Mutating an antibody Fv against a DUF86 domain-containing protein

The target is a DUF86 domain-containing protein from Pseudomonadota: MPRTPQKLLADAIAAGEAILAFTAGKTRQHYGLDMLLRSAVERQFEILGEAIRRLEVLDSRLALKISEHRRIIAFRNLIAHGYDSLDDDVVWQTITEKVPVLLNDARVLLDECDRQGGTK

The starting Fv, with heavy and light chains each numbered sequentially: VH: EVQLVESGGGLIQPGGSLRLSCSASEFDIEINAMTWVRQAPGKGLEWVSIISIMDYARYADSVKGRFSISRDDSRNTLYLQMNSLRAEDTAVYYCARQTVRSSGGRGSPFLDIWGQGTMVTVSS VL: QSALTQPPSASGSPGQSVTISCTGTRSDVGDLRYLSWYQQHPGKAPKLIISEVSKRPSGVPARFSGSKSGNRASLTVSGLQTEDEADYYCSSVPSGSNNTVFGTGTKVTVL

In silico complex, binder last:
């Protein structure tokens, strides 16, 4: 099913927003002790990474405007295939330091796509 | 072929600095966890540092605050900045790729690709 | 106190079997998480020979085998050959960290 850049960006934004909402007000220690929270966050990282992967396939120039997009895709692959090696410190740092940057980049890019002839 | 090549080793006085480089071929350093391991002459292997896929760095206690791991994705090169060098830092320094392979959905980190090493000698 | 203790040496004649132990003596490595083995010939880089306790990478001869029980792992080299003369290191990842530790190393001599 073909997807527009706008739809893929919206999917990435929704997943990133869910991650931040699920972890709001929580600590790194809580995250490490809460298997339900970890599972929910990991699922959203898979959705996020898949949206960015599809954006890269569709138009690599757009994906380049998302900071560290290749790393986010690789992180999704690691989550999908290697749960035992997943470092909660790395996941937590990604949530707190990388997800907000990605969300900002995706929102800016989505606005640009809408202005240049995207759907209204 | 997949390979790693270290460079930048040499003789340096205590208190000096060196930057080691590790160039990767046939895979992208940007999307792999990368590690430095050292071996003092006649001694065993000692883990030094790792940089994760998401750029989170960890260091052995013996080098914390003095060494810094980094990478330049555009050059496909890993670095180890070594400051305030001491005689006990004398070693062959290897870079290695830490990979995860899963059998039945379970990952196991191991060092599957190693460079040939570069010698660092810290001597007055 | 080393985290992973190995005998400093082991030896055997060609065709015999040699077994190298790796013991998690520090409390945080007693589970031997992510247990692996590396072979190092003199003047060469280490080479992965066993991962996940007992799995051989492609190109590693079947005469290399690994096992684990409790806080102790074993690498066995059966049908010993002259090219097996090398140093052997186990590795593990302590609980609560992502920092690989290496065993003390075992020099295997082929008589």
């Amino acid at each position: 099913m073909p997807r527009t850049p706008q739809k893929l960006l919206a999917d990435a934004i929704a997943a990133g927003e869910a991650i931040l909402a699920f972890t709001a007000g929580k600590t790194r220690q809580h995250y490490g002790l809460d298997m339900l929270l970890r599972s929910a966050v990991e699922r959203q990282f898979e959705i996020l990474g898949e949206a960015i992967r599809r954006l890269e396939v569709l138009d690599s120039r757009l994906a380049l405007k998302i900071s560290e997009h290749r790393r986010i895709i690789a992180f999704r692959n690691l989550i999908a295939h290697g749960y035992d090696s997943l470092d909660d410190d790395v996941v937590w740092q990604t949530i707190t330091e990388k997800v907000p940057v990605l969300l900002n980049d995706a929102r800016v890019l989505l606005d640009e796509c809408d202005r240049q002839g995207g759907t209204k | 072929e997949v390979q790693l090549v270290e460079s930048g080793g040499g003789l340096i006085q205590p208190g000096g600095s060196l930057r080691l480089s590790c160039s990767a071929s046939e895979f992208d350093i940007e999307i792999n966890a990368m590690t430095w391991v050292r071996q003092a002459p006649g001694k065993g292997l000692e883990w030094v540092s790792i940089i994760s896929i998401m750029d989170y760095a960890r260091y052995a206690d013996s080098v914390k605050g003095r060494f810094s791991i980094s990478r330049d994705d555009s050059r496909n090169t890993l670095y180890l900045q070594m400051n305030s060098l001491r005689a006990e830092d004398t070693a062959v320094y290897y870079c290695a790729r830490q990979t995860v392979r899963s059998s039945g959905g379970r990952g196991s980190p191991f060092l599957d690709i190693w460079g040939q090493g570069t010698m660092v000698t810290v001597s007055s | 106190q080393s985290a992973l203790t190995q005998p400093p040496s082991a030896s055997g004649s060609p065709g015999q079997s040699v077994t190298i132990s790796c013991t998690g003596t520090r409390s945080d490595v007693g589970d031997l998480r992510y247990l692996s083995w590396y072979q190092q010939h003199p003047g060469k880089a280490p080479k992965l020979i066993i991962s996940e306790v007992s799995k051989r990478p492609s190109g590693v001869p079947a005469r290399f085998s690994g096992s684990k029980s409790g806080n102790r792992a074993s690498l066995t080299v059966s049908g010993l050959q002259t090219e097996d003369e090398a140093d052997y290191y186990c590795s593990s990842v302590p609980s609560g960290s992502n920092n690989t530790v290496f065993g003390t190393g075992t020099k295997v001599t082929v008589l």

Every structure here is a prediction, and every statement about binding is computed from those structures rather than measured.

1. What happens when heavy Y56W is paired with light Y34H? The variant is a poorer predicted binder than the starting design. Heavy Tyr56 lies against the target's Val90 and Gln93, and the larger tryptophan keeps that footing while reaching Asp89. Light Tyr34 rests on the target's Asp84, whereas the shorter histidine only grazes Asp84 and Ser85. Nearby, heavy Ile53 gains contact with the target's Ala74 but loses its backbone hydrogen bond to target Arg71. The looser fit at Asp84 may outweigh the tryptophan's extra reach, though the two mutations cannot be separated.

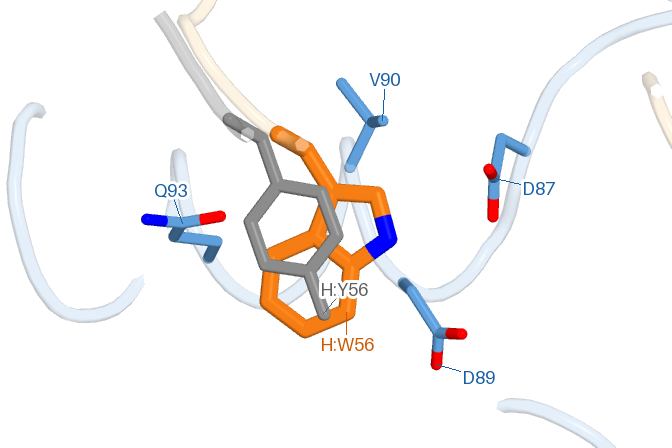
Heavy Y56W beside the target's Asp87, Asp89, Val90 and Gln93, with the old side chain in gray, the new one in orange and target residues in blue. Each close-up shows one of several predicted models, with close polar atoms joined by dashes; some don't hold up in repeat predictions, and the text doesn't count them.

2. How does the Fv respond to heavy D55T with heavy V100I? Computed binding goes down sharply, and the complex can no longer be modelled with confidence. In the starting design, Asp55 of CDR-H2 forms a salt bridge with target Arg71, despite sitting near the like-charged Glu68, and Val100 of CDR-H3 touches the target's Leu78. Neutral threonine cannot make that salt bridge, which is one plausible cost. Without a reliable structure, the effect of isoleucine's extra carbon is unknown.

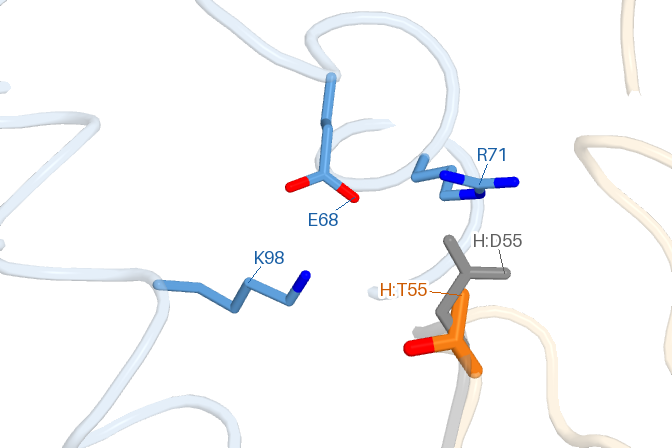
Heavy D55T with the target's Glu68, Arg71 and Lys98.

3. What do heavy I31L and heavy S102N do together? They are expected to reduce affinity. In CDR-H1, leucine covers the same target residues as Ile31, namely Arg70 and Ala74. In CDR-H3, Ser102 only brushes the target's His81, while asparagine settles against it and hydrogen-bonds to its backbone. However, heavy Glu30 loses its backbone hydrogen bond to target Arg71. Leucine branches farther from the main chain than isoleucine and may disturb its neighbor, but that is an inference.

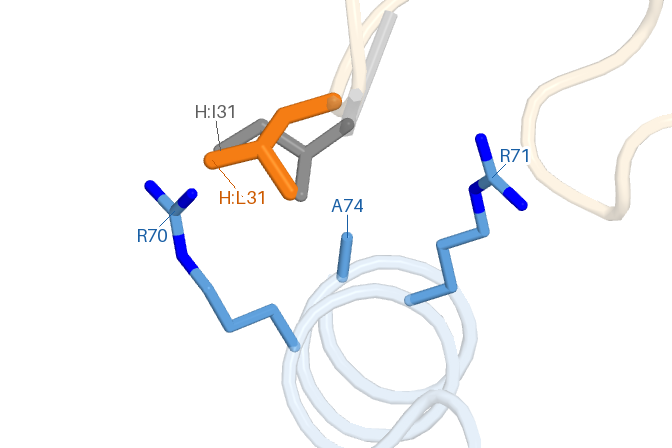
Heavy I31L with the target's Arg70, Arg71 and Ala74.

4. Where does heavy Y56E with heavy R106S leave the design? It scores below the running best, which is still the starting Fv. Glutamate keeps the tyrosine's contacts with the target's Val90 and Gln93 and adds a hydrogen bond to the Val90 backbone, but it brings negative charge close to Asp87 and Asp89. Heavy Arg106 has a salt bridge with the target's Asp84, which serine gives up for a faint touch on Gly82. Both mutations make the binder more negative opposite an acidic stretch of the target, a likely reason for the decline.

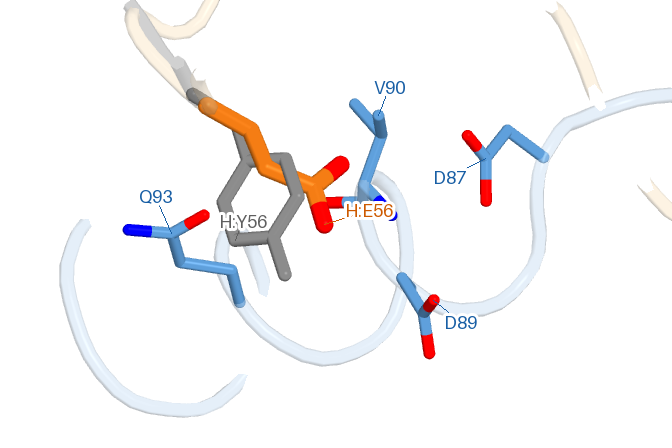
Heavy Y56E with the target's Asp87, Asp89, Val90 and Gln93.

5. What follows from heavy E30Q and heavy R58Y? This variant is expected to be a weaker binder. Glutamine preserves Glu30's contact with target Arg70 and Arg71 and its backbone hydrogen bond, but not its salt bridge to Arg70. Tyrosine replaces Arg58's salt bridges to the target's Asp87 and Asp89 with packing against Asp89 and Val90 and a hydrogen bond to Gln93. Heavy Ile53 also stops leaning on target Arg71. The new neutral contacts apparently do not repay the lost charge pairs.

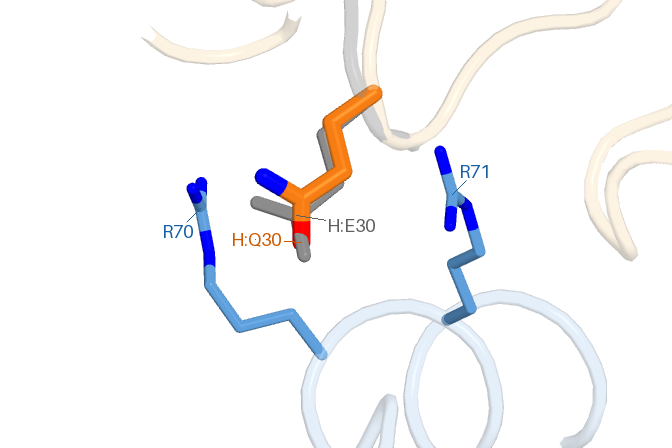
Heavy E30Q with the target's Arg70 and Arg71.

6. How do heavy I53F and heavy R106K fare? The result is a far poorer predicted binder, with no trustworthy placement on the target. Ile53 in CDR-H2 sits against target Arg71 and hydrogen-bonds to it through the backbone, so a phenyl ring could crowd a close fit. Lysine keeps Arg106's charge, but it is shorter and lacks the flat guanidinium group that pairs well with a carboxylate like the target's Asp84. Either mutation could be responsible.

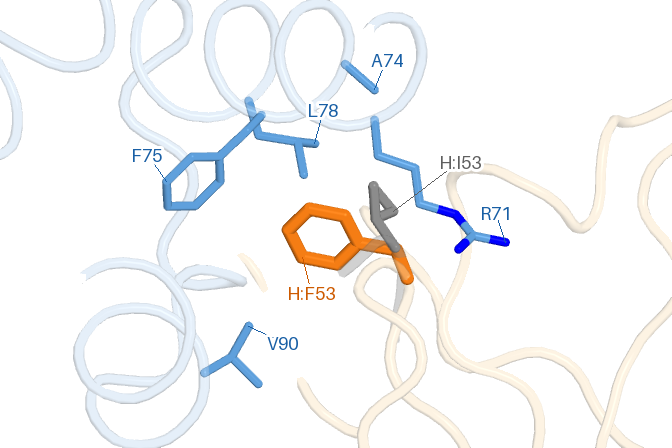
Heavy I53F with the target's Arg71, Ala74, Phe75, Leu78 and Val90.

7. What is the effect of heavy E30W alongside heavy R106H? Computed binding falls steeply, and the model cannot settle on how the proteins meet. Glu30 normally pairs with the target's Arg70, and Arg106 with its Asp84. Tryptophan is bulky and uncharged, and histidine is short and mostly neutral, so salt bridges are probably lost on both sides of the interface.

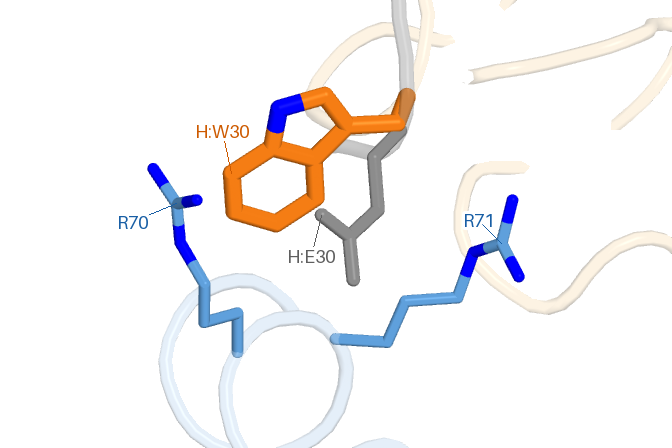
Heavy E30W with the target's Arg70 and Arg71.

8. And heavy E30R combined with heavy I31V? The pair is expected to reduce affinity greatly, and the predicted arrangement is again unreliable. Arginine puts a positive charge where Glu30 faces target Arg70 and Arg71, presumably turning attraction into repulsion. Valine offers less surface than Ile31 to the target's Arg70 and Ala74. Every variant so far that removes the acid at heavy position 30 has lost ground, although always with a second mutation present.

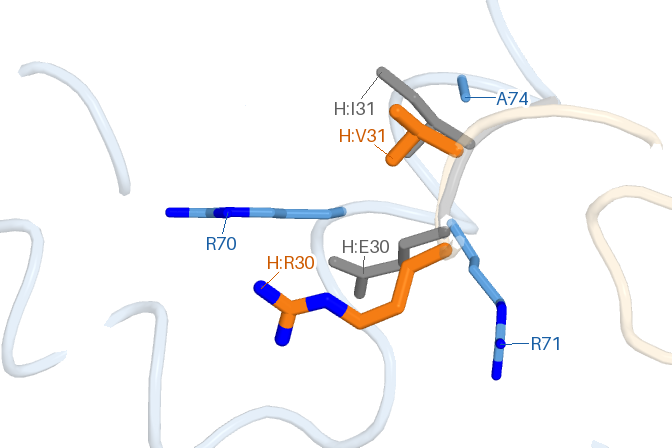
Heavy E30R and I31V with the target's Arg70, Arg71 and Ala74.

9. What comes of light S95P and light S97K? Computed binding goes up, and this variant becomes the running best. Neither CDR-L3 serine has a steady contact with the target. Proline now grazes the target's Ser85, and lysine lightly touches Tyr83, Asp87 and Asp89. Around them, light Tyr34 gains a hydrogen bond to Asp84, and light Asn98 a backbone hydrogen bond to Asp87. Heavy Ile53 trades its backbone hydrogen bond to target Arg71 for contact with Ala74. Proline may steady the loop while lysine complements the acidic surface, but neither is tested alone.

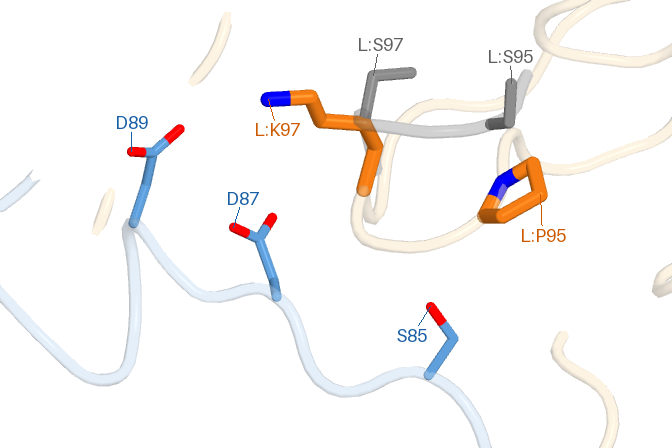
Light S97K and S95P with the target's Ser85, Asp87 and Asp89, with the old binder laid onto the new pose.

10. With those mutations in place, what do heavy V100W and light Y34R bring? Predicted binding is about unchanged, so the running best stays. Val100 here touches the target's Leu78 and Tyr83, while tryptophan touches Leu78 and His81. Light Tyr34 lies against the target's Asp84 and Ser85 and hydrogen-bonds to both, whereas arginine rests on Tyr83 and forms no salt bridge. Heavy Arg106 also picks up Tyr83 as heavy Pro109 lets it go. Gains and losses may cancel, and a positive residue near an acid evidently need not pair with it.

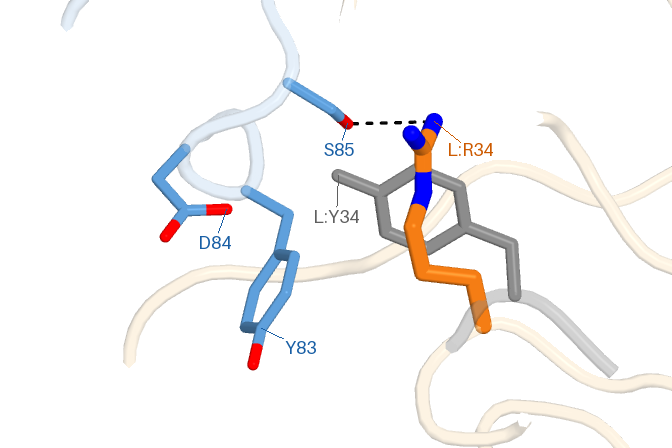
Light Y34R with the target's Tyr83, Asp84 and Ser85.

11. How does heavy I53V with light P94V compare? It is expected to be a stronger binder and takes over as the running best. Heavy Val53 touches target Arg71 and Ala74 just as isoleucine does, and light position 94 makes no steady contact before or after. The differences lie elsewhere. Heavy Asp55 moves against target Arg71 and away from Glu68, while heavy Tyr56 leaves Asp89 and hydrogen-bonds to Glu97 and the Gln93 backbone. Light Asn98 loses its backbone hydrogen bond to Asp87. The smaller valine may let CDR-H2 seat better, consistent with the decline seen in the phenylalanine variant, though the light mutation could also contribute.

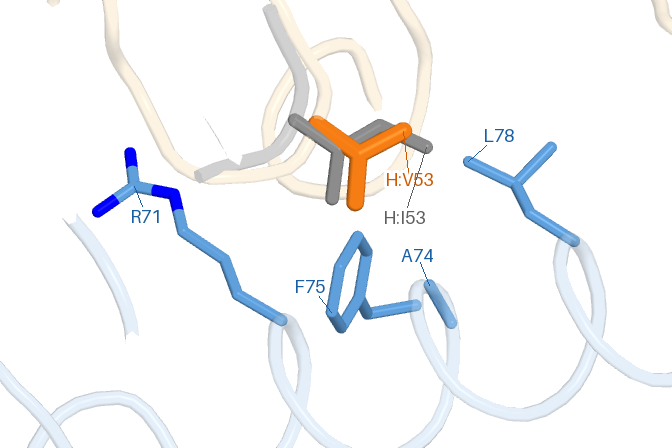
Heavy I53V with the target's Arg71, Ala74, Phe75 and Leu78.

12. What if heavy D55G and light K97G are added? The variant scores below the running best. Asp55's salt bridge and packing with target Arg71 disappear, as does Lys97's slight contact with the target's Ser85 and Asp87. Neither glycine engages the target, although heavy Met54 gains contact with Thr94. Losing charges that complement the target probably matters, and glycine may also loosen both loops.

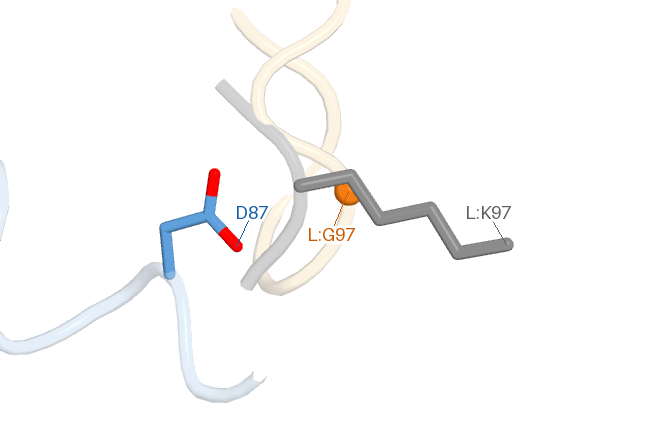
Light K97G with the target's Asp87.

13. What about heavy I31H together with heavy G105R? This is expected to be a much weaker binder. Histidine only skims the target's Arg70 and Ala74, where Ile31 sits snugly, and heavy Asp28 loses its salt bridge to Arg70. Gly105 has no steady contact, and arginine in its place just reaches the target's His81 and Gly82. Heavy Val53 gains a backbone hydrogen bond to target Arg71, and heavy Arg58 closes on Asp89, but these do not compensate. A weakened hold around Arg70 is a plausible cause.

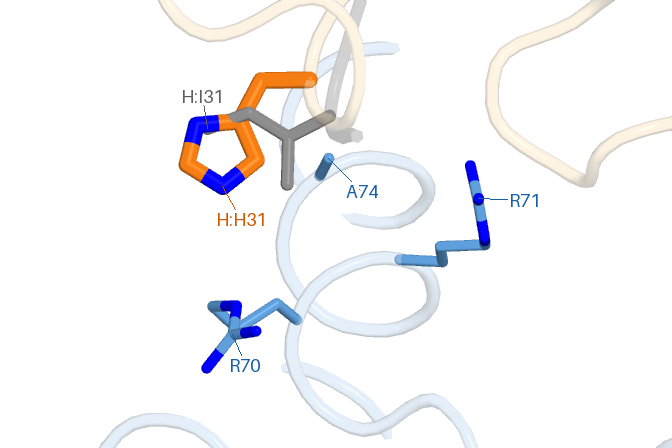
Heavy I31H with the target's Arg70, Arg71 and Ala74.

14. How do heavy D55W and heavy S102Q affect the design? They score far below the running best and yield no dependable model of the complex. Tryptophan removes Asp55's salt bridge to target Arg71 and adds considerable bulk. Ser102 by now sits against the target's His81, where the longer glutamine may not fit. Threonine, glycine and tryptophan at heavy position 55 all accompany declines, suggesting that the acid matters.

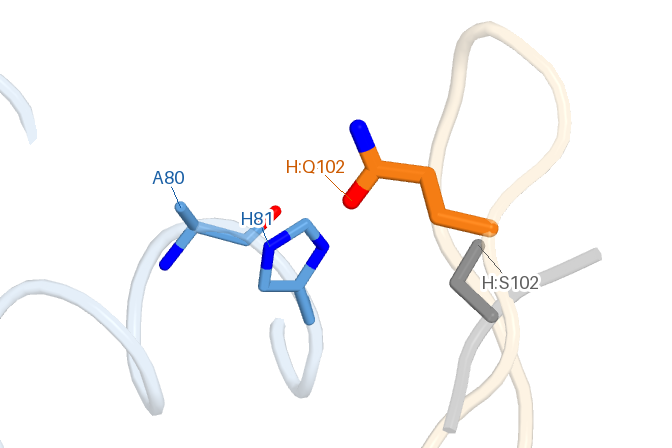
Heavy S102Q with the target's Ala80 and His81.

The best design overall is variant 11, carrying heavy I53V and light P94V, S95P and S97K. It is a far better predicted binder than the starting Fv, with an interface modelled at moderate confidence.

Its sequence is: VH: EVQLVESGGGLIQPGGSLRLSCSASEFDIEINAMTWVRQAPGKGLEWVSIISVMDYARYADSVKGRFSISRDDSRNTLYLQMNSLRAEDTAVYYCARQTVRSSGGRGSPFLDIWGQGTMVTVSS VL: QSALTQPPSASGSPGQSVTISCTGTRSDVGDLRYLSWYQQHPGKAPKLIISEVSKRPSGVPARFSGSKSGNRASLTVSGLQTEDEADYYCSSVVPGKNNTVFGTGTKVTVL

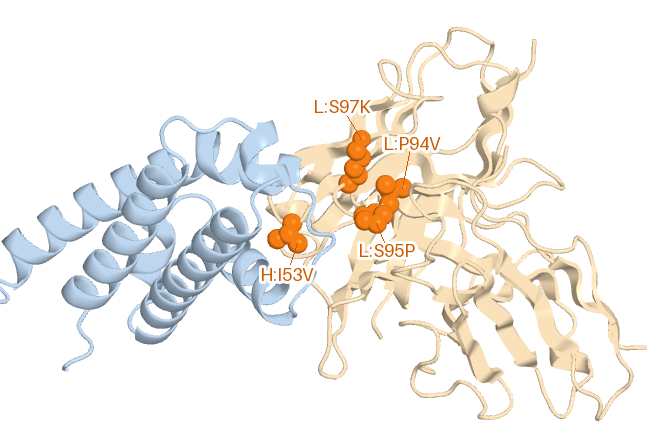
The whole final complex, with the target in pale blue, the binder in pale orange and the side chains that differ from the start as orange spheres.

What does this target want from a binder? The predictions favor matching two oppositely charged patches. The target's Arg70 and Arg71 call for acids, supplied by heavy Asp28 and Glu30 for the former and heavy Asp55 and framework Asp73 for the latter. Its Asp84, Asp87 and Asp89 call for bases, chiefly heavy Arg106 and Arg58, perhaps helped by light Lys97.

Between these patches, the predictions favor aliphatic residues at heavy positions 31 and 53 against the target's Ala74, methionine at 54 against Phe75 and Val90, and a hydrophobic side chain at 100 against Leu78. Heavy Tyr56 offers both packing and hydrogen bonds at the target's Gln93 and Glu97, as light Tyr34 does at Asp84, although a variant replacing the latter holds level. Small Ser102 in the heavy chain suits the target's His81.

Because every variant changes two residues, these preferences are inferences. The predictions argue against removing or reversing the paired charges, placing an acid near the target's Asp87 and Asp89, and introducing rings at heavy positions 30, 31, 53 or 55. They favor keeping the salt bridges and adjusting the fit around them, including at CDR-L3 positions that scarcely meet the target.